# Shaping a nanobody against a DUF427 protein

The nanobody covers a patch of strands and loops on a DUF427 domain-containing protein from Halomonadaceae, where aromatic side chains lie among charged and polar ones. All structures and binding effects here are computed, and none of these binders has been made or assayed.

Target sequence: MPQAPRITLHPVSQRMQVHVDGKLLVEVIKSTQTLELRETGYPPRHYFPRKDVRMDLLNTSETTTHCPFKGHTVYFSLGERRDIAWSYEQPIEGMETIAGRVAFGGDSVKVQVLNE

Starting nanobody: EVQLVESGGGLVQPGGSLRLSCAASGFIFEEYVTYWVRQAPGKGLEWVSEILPKGDYRKYADSVEGRFTISRDNAKNTLYLQMNSLRPEDTAVYYCAKDEEGFPPHGIERMSRGQGTLVTVSS

Structure prediction before any mutation:
């Protein structure tokens, strides 16, 4: 049997916030629309609906990469904090549910799960 | 500093075999997923294979499945790629790679990688 990484997507019911340098960029209050992406060998990563993200504070970066399992990756920056967010606008077949969602990473990013 | 040094490339006839090695330093090798990626002439980077830190899970691109075997020796900080039944389309510079911390995995263009080793498959 081939050994393939397993990517699974899990709705998140908890309230969540993302801050970058103290600015609130994401708040999800009453939604199971946030997806936790689990990939074998990696920590889980949250993919937020674009409507819950302060896209007005972000600029599209010139940086792009691609992942053979998710597709081409576009990146976003917050001022001088380059490439602190990313999205798969046209993911590969099988990954359509993450299309347009935004994930965050890097040392300046704080992701909080709130129990309320 | 992260250093990845690939070796073992060369000229080989179709159907032949080569074994690539990658010496790693400057990071805790046994904690990282590691990859082979390749770049054919005039083409972009292509993911070829990956192996988890403990070596207990391996994955291959469809184009090389059944012909290539990735392995690692954590005591020697070394990654390997055994390439069998080579085809002209396997001609490429092969790179050993790891993900950049804090970014999505498998972001091929952002991976730390060495200078590569050239594999040419030609009669």
């Amino acid at each position: 049997m081939p050994q393939a990484p397993r990517i699974t997507l899990h709705p998140v019911s908890q309230r969540m916030q993302v801050h970058v340098d103290g600015k609130l960029l994401v708040e999800v209050i009453k939604s199971t629309q946030t997806l936790e992406l689990r990939e074998t060998g990696y920590p889980p990563r949250h993919y937020f609906p674009r409507k819950d993200v302060r896209m007005d504070l972000l600029n599209t970066s010139e940086t792009t990469t691609h992942c053979p399992f998710k597709g081409h990756t576009v990146y976003f920056s917050l001022g001088e904090r380059r490439d602190i967010a990313w999205s798969y606008e046209q993911p590969i077949e099988g990954m359509e549910t993450i299309a347009g969602r935004v994930a965050f990473g890097g040392d300046s990013v704080k992701v909080q799960v709130l129990n309320e | 500093e992260v250093q990845l040094v690939e070796s073992g490339g060369g000229l080989v006839q179709p159907g032949g075999s080569l074994r690539l090695s990658c010496a790693a330093s400057g990071f805790i090798f046994e904690e990282y997923v590691t990859y082979w990626v390749r770049q054919a002439p005039g083409k972009g980077l292509e993911w070829v294979s990956e192996i988890l830190p403990k070596g207990d899970y391996r994955k291959y691109a469809d184009s090389v499945e059944g012909r290539f075997t990735i392995s690692r020796d954590n005591a020697k900080n070394t990654l390997y790629l055994q390439m069998n039944s080579l085809r002209p389309e396997d001609t490429a510079v092969y790179y050993c790679a790891k993900d950049e911390e804090g970014f999505p995995p498998h972001g091929i263009e952002r991976m730390s990688r060495g200078q590569g080793t050239l594999v040419t498959v030609s009669s």

Numbering is sequential along each chain, and residues are the binder's unless marked as the target's. Each mutant is built from and compared with the template, the best design so far.

## 1. F103L and H106A

In CDR3, F103 rests against target Y75 and D83, while H106 hydrogen-bonds to target E39 and touches target Y42, C67 and F69. What happens when both shrink?

The pair is predicted to weaken binding greatly, and no reliable pose emerges. Lost ring contacts may be responsible, though the two effects cannot be separated.

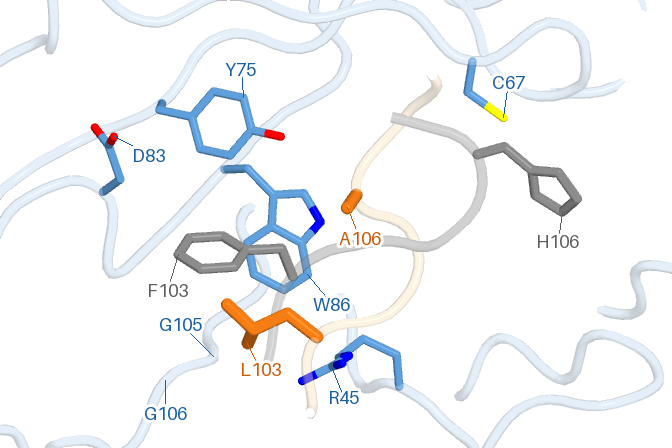
H106A and F103L laid onto the template's pose, with old side chains gray, new ones orange and target residues, including C67, Y75 and D83, blue. In every panel, a dashed line is a polar contact in that particular model; the text goes by what most predictions agree on, which may be fewer bonds.

## 2. R58S and E109Y

The backbone of R58 in CDR2 hydrogen-bonds to target Q3. E109 in CDR3 touches target T65 and hydrogen-bonds to target H66. Can serine and tyrosine stand in?

Predicted binding weakens, and the mutant's placement is uncertain. Tyrosine may fail to reproduce glutamate's hydrogen bonds, but R58S could also contribute.

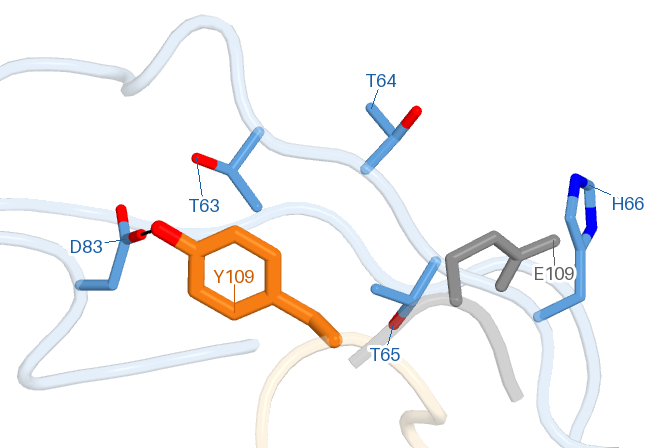
E109Y beside target T65 and H66.

## 3. D99Y and P105Y

Both CDR3 residues meet target Y42, D99 through a hydrogen bond and P105 through packing. What do two tyrosines do here?

They are predicted to strengthen binding, and this mutant becomes the template. Both rings lie against target Y42, and Y105 also touches and hydrogen-bonds to target P43 and R45. Binder E50 gains a hydrogen bond to target Y42, while R58 loses its bond to target Q3. Fuller packing around the target tyrosine probably helps, though neither mutation can be credited alone.

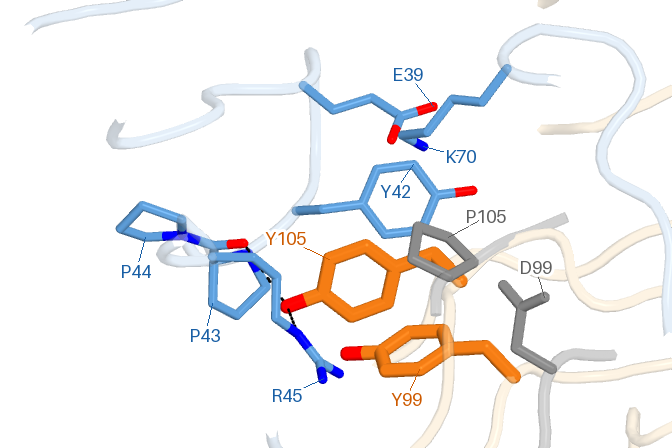
P105Y and D99Y with target Y42, P43 and R45.

## 4. Y35R

Y35 in CDR1 hydrogen-bonds to target Y42. Can arginine, another hydrogen-bond donor, take over?

This mutation is predicted to weaken binding sharply, leaving no trustworthy pose. A flexible, charged chain probably suits this aromatic neighborhood poorly.

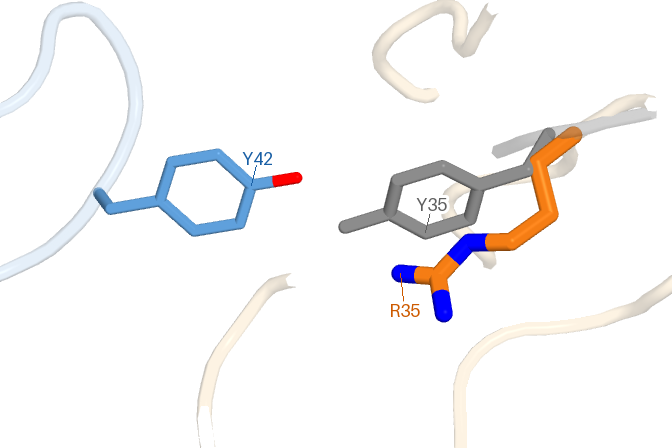
Y35R next to target Y42.

## 5. G107Y

G107 in CDR3 only grazes target T65 and H66. What does adding a large ring do?

Modelled binding becomes far weaker, and the complex is left unsettled. Tyrosine is probably too bulky where the loop runs close to the target.

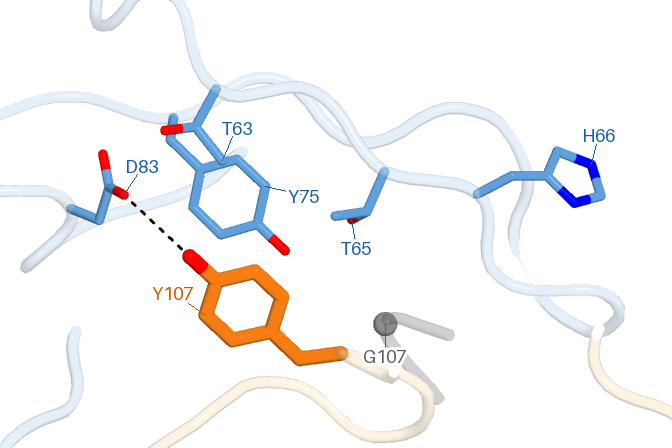
G107Y near target T65, H66 and Y75.

## 6. G107A

What if the same glycine, skimming target T65 and H66, gains just a methyl group?

Alanine is predicted to strengthen binding and joins the template. It settles against target T65, although binder R110 loses contact with target T63. The methyl likely fills a small gap and may steady the loop.

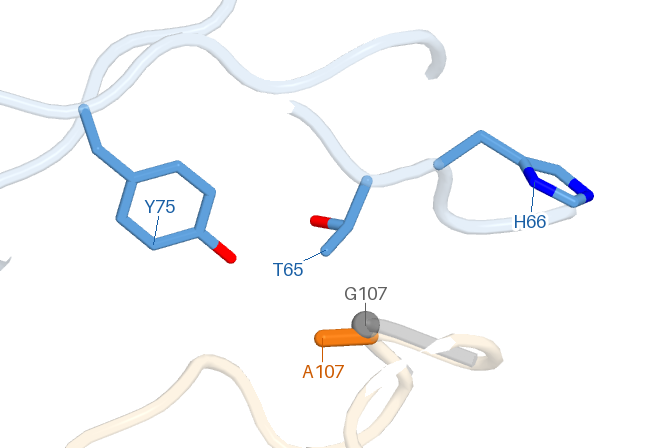
G107A near target T65, H66 and Y75.

## 7. L52I and F103R

L52 in CDR2 touches target T40 and G41. F103 lies against target Y75 and D83, its backbone bonded to target R45. How do isoleucine and arginine compare?

Predicted binding is about the same, so the template stays. I52 keeps only target G41, and R103 keeps the backbone bond but loses the ring's packing. New contacts elsewhere, including a backbone bond from binder E101 to target R45, may compensate.

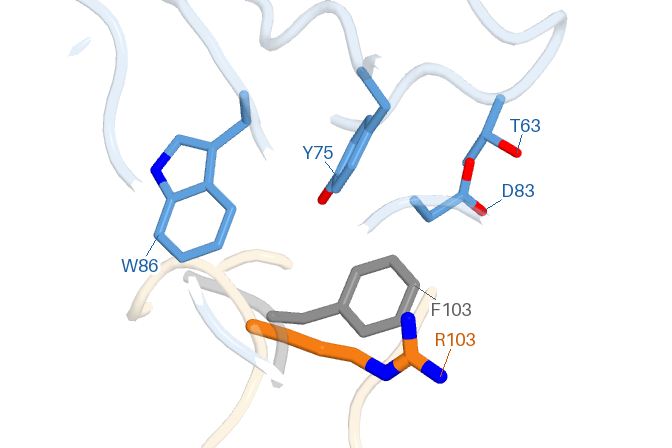
F103R with target Y75, D83 and W86.

## 8. F103Y and I108G

F103 contacts target R45, Y75 and D83. I108 in CDR3 pairs its backbone with target H66 and leans on target P68. What follows when one gains a hydroxyl and the other loses its side chain?

Together they are predicted to weaken binding severely, with no dependable pose. Glycine may loosen the backbone pairing as well as remove packing, but this mutant does not isolate it.

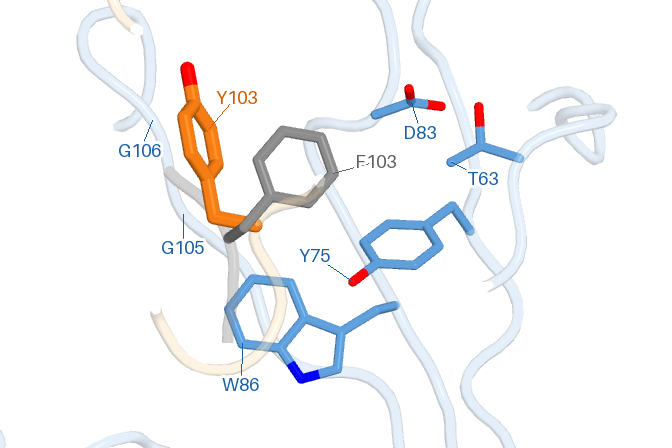
F103Y with target Y75, D83 and W86.

## 9. Y35F

Does Y35 need the hydroxyl that hydrogen-bonds to target Y42?

Removing it leaves predicted binding essentially unchanged, and the template is kept. F35 still sits against target Y42. Taken with Y35R, this suggests that the ring matters more than the hydrogen bond.

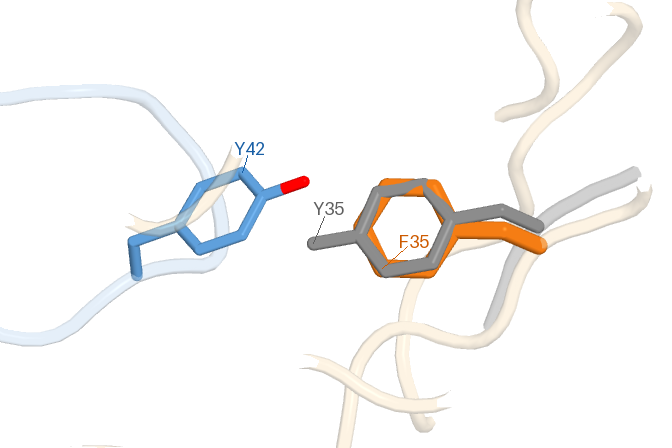
Y35F next to target Y42.

## 10. G102D and I108L

G102 in CDR3 brushes target W86, G105 and G106, while I108 touches target H66 and P68. What do aspartate and leucine change?

Computed binding hardly shifts, and neither is adopted. D102 reaches target G106 but sits near the like charge of target D107, perhaps cancelling any benefit. L108 preserves the backbone bond to target H66 and the contact with target P68.

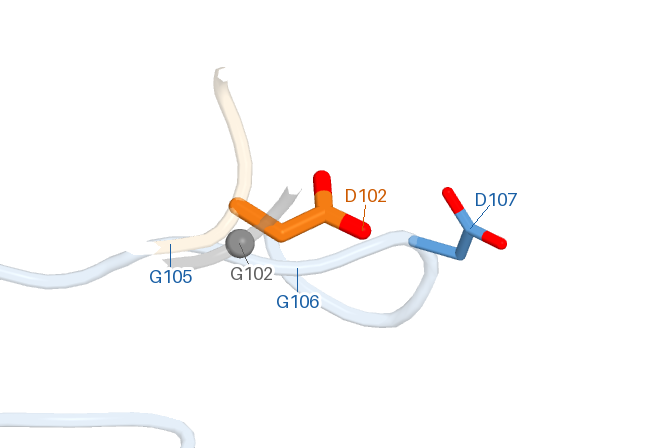
G102D beside target G105, G106 and D107.

## 11. P104L

P104 in CDR3 nestles against target Y75 and W86. Can another nonpolar residue serve?

Leucine is predicted to weaken binding greatly, and the mutant cannot be placed with confidence. Proline's compact, rigid ring probably both fits these aromatics and shapes the loop.

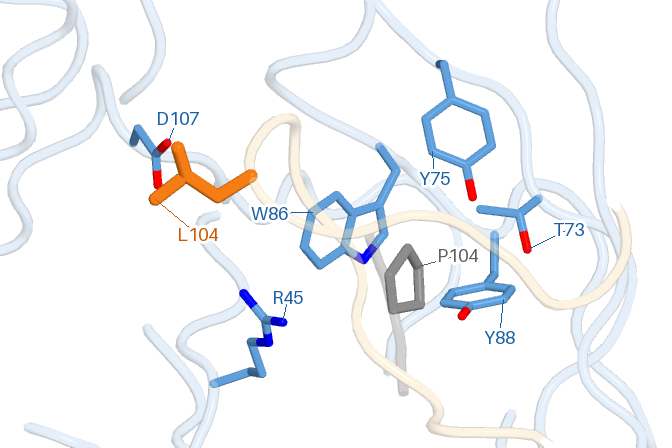
P104L laid onto the template's pose, near target Y75 and W86.

## 12. L52F

L52 lies along target T40 and G41. How does an aromatic ring fare there?

No real change in binding is predicted, and the template stands. F52 touches target G41 and Y42, while binder V33 loses its contact with that tyrosine, possibly an even trade.

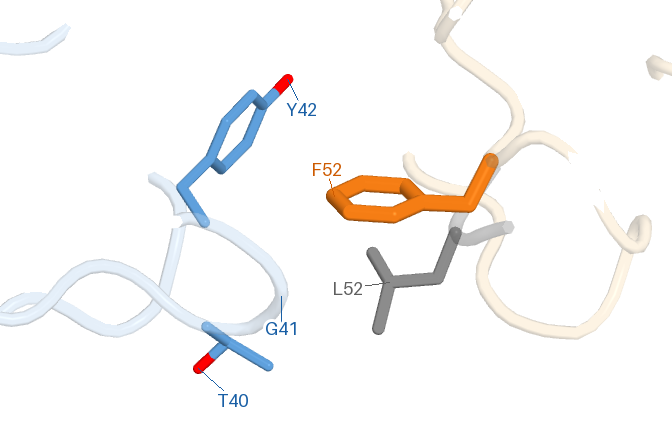
L52F along target T40, G41 and Y42.

## 13. G102Y and A107Q

G102 makes glancing contact with target W86, G105 and G106, and A107 rests on target T65. What if both grow?

Much weaker binding is predicted, without a clear pose. Crowding at position 107 would agree with G107Y, although tyrosine at 102 may also interfere.

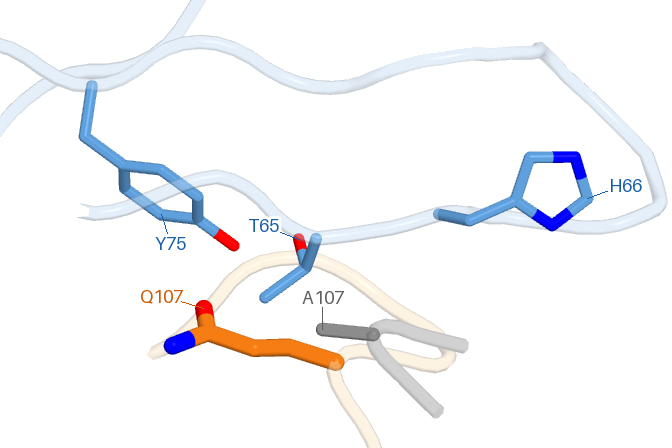
A107Q near target T65, H66 and Y75.

## 14. L52I and R110H

L52 touches target T40 and G41. R110 in CDR3 lies on target T65 and forms a salt bridge with target D83. What do isoleucine and histidine bring?

The combination is predicted to weaken binding. I52 retains target G41, but H110 scarcely reaches the target. Because L52I also appears in the neutral mutant 7, the shorter, mostly uncharged histidine is the likelier cause.

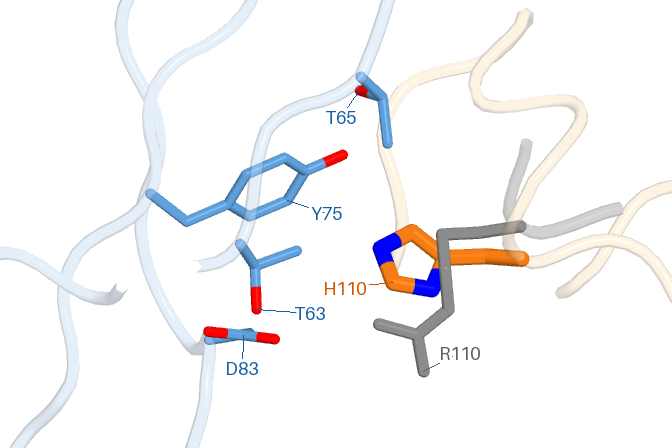
R110H with target T63, T65 and D83.

## 15. L52M and H106D

L52 borders target T40 and G41. H106 hydrogen-bonds to target R6, E39 and Y42 and touches target C67 and F69. How do methionine and aspartate fit?

Binding is predicted to weaken. M52 meets target G41 and Y42. D106 forms a salt bridge with target R6, but loses target Y42 and sits close to the acidic target E39. Repulsion and lost hydrogen bonds plausibly outweigh the new bridge.

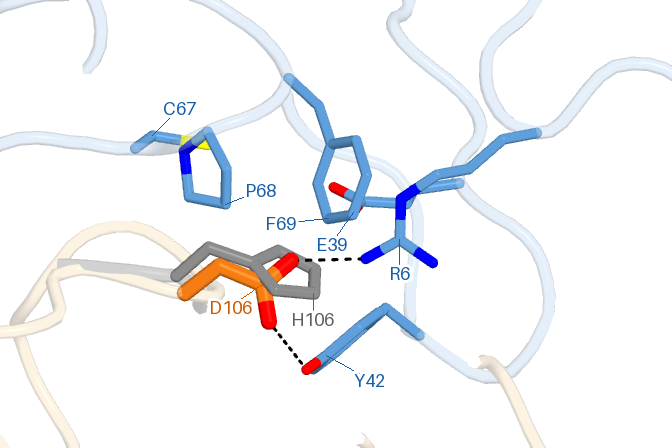
H106D among target R6, E39, Y42 and F69.

## 16. L52Q and Y105I

L52 contacts target T40 and G41, while Y105 spans target Y42, P43 and R45. What happens with glutamine and isoleucine?

Modelled binding stays about level, and the template remains. Q52 touches target G41. I105 keeps target Y42 and gains a backbone bond to target K70, while binder Y99 picks up target P43. These contacts may offset the loss of the tyrosine's hydrogen bonds.

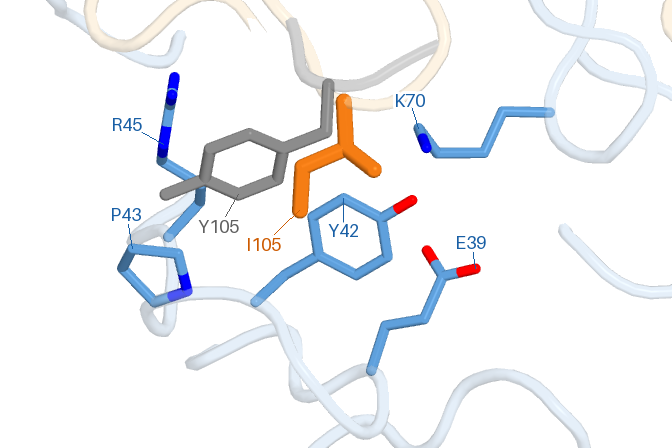
Y105I with target Y42, P43, R45 and K70.

## 17. G102V and Y105I

G102 lightly meets target W86, G105 and G106, and Y105 covers target Y42, P43 and R45. What if both become branched and nonpolar?

The predicted effect on binding is negligible, so neither is kept. V102 touches target G106, and I105 touches target E39 and Y42. Binder Y99 now hydrogen-bonds to target R45, perhaps taking over part of Y105's role.

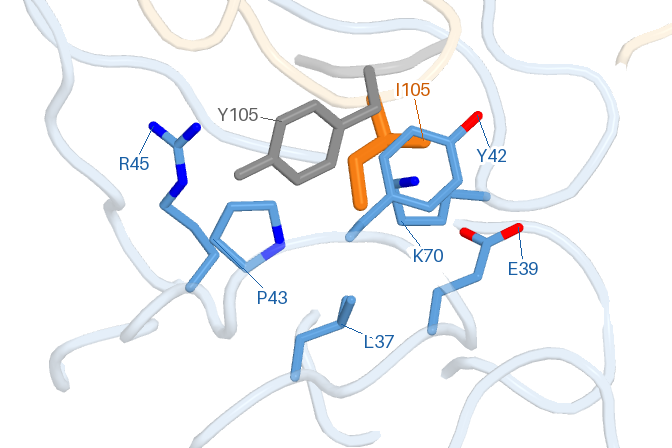
Y105I with target E39, Y42 and R45.

## 18. P104L and Y105E

P104 sits against target Y75 and W86, and Y105 against target Y42, P43 and R45. What comes of pairing leucine with an acid?

This mutant is predicted to weaken binding markedly, by a large margin. L104 contacts target T73, W86 and Y88, and E105 forms a salt bridge with target R45 but approaches the like-charged target E39. Losing proline could be enough, given mutant 11, so glutamate's share is unclear.

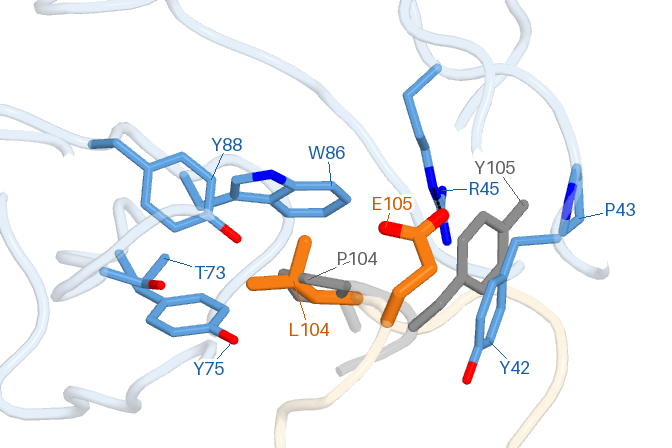
Y105E and P104L with target Y42, R45, W86 and Y88.

## 19. E101D and F103Y

E101 in CDR3 has no lasting target contact, while F103 meets target R45, Y75 and D83. What do a shorter acid and an added hydroxyl do?

They are predicted to strengthen binding, and both enter the template. Y103 keeps the earlier contacts and adds a hydrogen bond to target D83, the likely source of the gain. D101 still makes no steady contact, though an indirect effect is possible. The result also points to I108G as the probable liability in mutant 8.

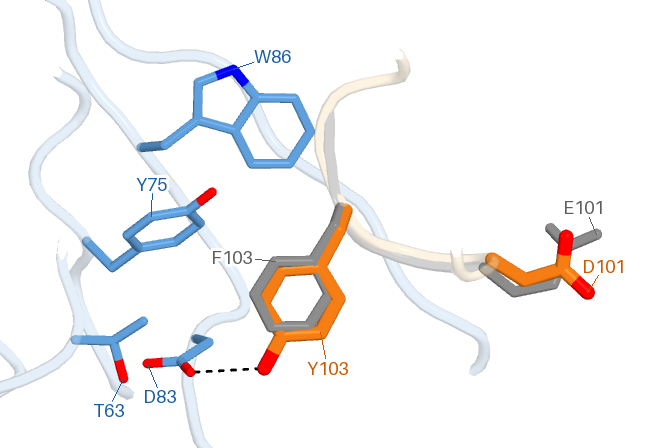
F103Y and E101D with target Y75, D83 and W86.

## Which design comes out best?

Mutant 19 carries D99Y, E101D, F103Y, P105Y and G107A. It is predicted to bind far more strongly than the starting nanobody, with a confidently modelled interface.

Final sequence: EVQLVESGGGLVQPGGSLRLSCAASGFIFEEYVTYWVRQAPGKGLEWVSEILPKGDYRKYADSVEGRFTISRDNAKNTLYLQMNSLRPEDTAVYYCAKYEDGYPYHAIERMSRGQGTLVTVSS

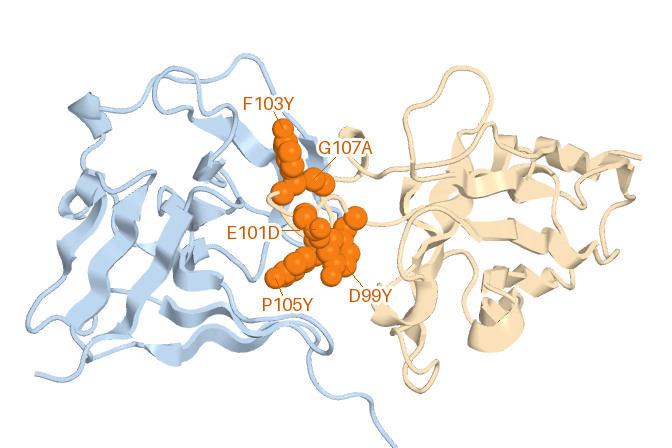
The whole final complex, with the target pale blue, the binder pale orange and side chains that differ from the start as orange spheres.

## What does this target want from a binder?

The predictions favor an interface carried mainly by CDR3, with framework W47 covering target P68 and F69. Around target Y42, they favor aromatic rings at binder positions 35 and 99, and tyrosine or isoleucine at 105. Tyrosine at 103 and proline at 104 suit target Y75, D83 and W86, while histidine at 106 suits the mixed charges of target R6 and E39.

Along target T65 and H66, the preferred residues are a small alanine at 107, isoleucine or leucine at 108, and probably glutamate at 109 and arginine at 110. Position 52 appears tolerant.

The predictions argue against arginine at 35, bulk at 107 and leucine in place of P104. With less certainty, because the mutations come in pairs, they also disfavor alanine or aspartate at 106, glycine at 108 and histidine at 110.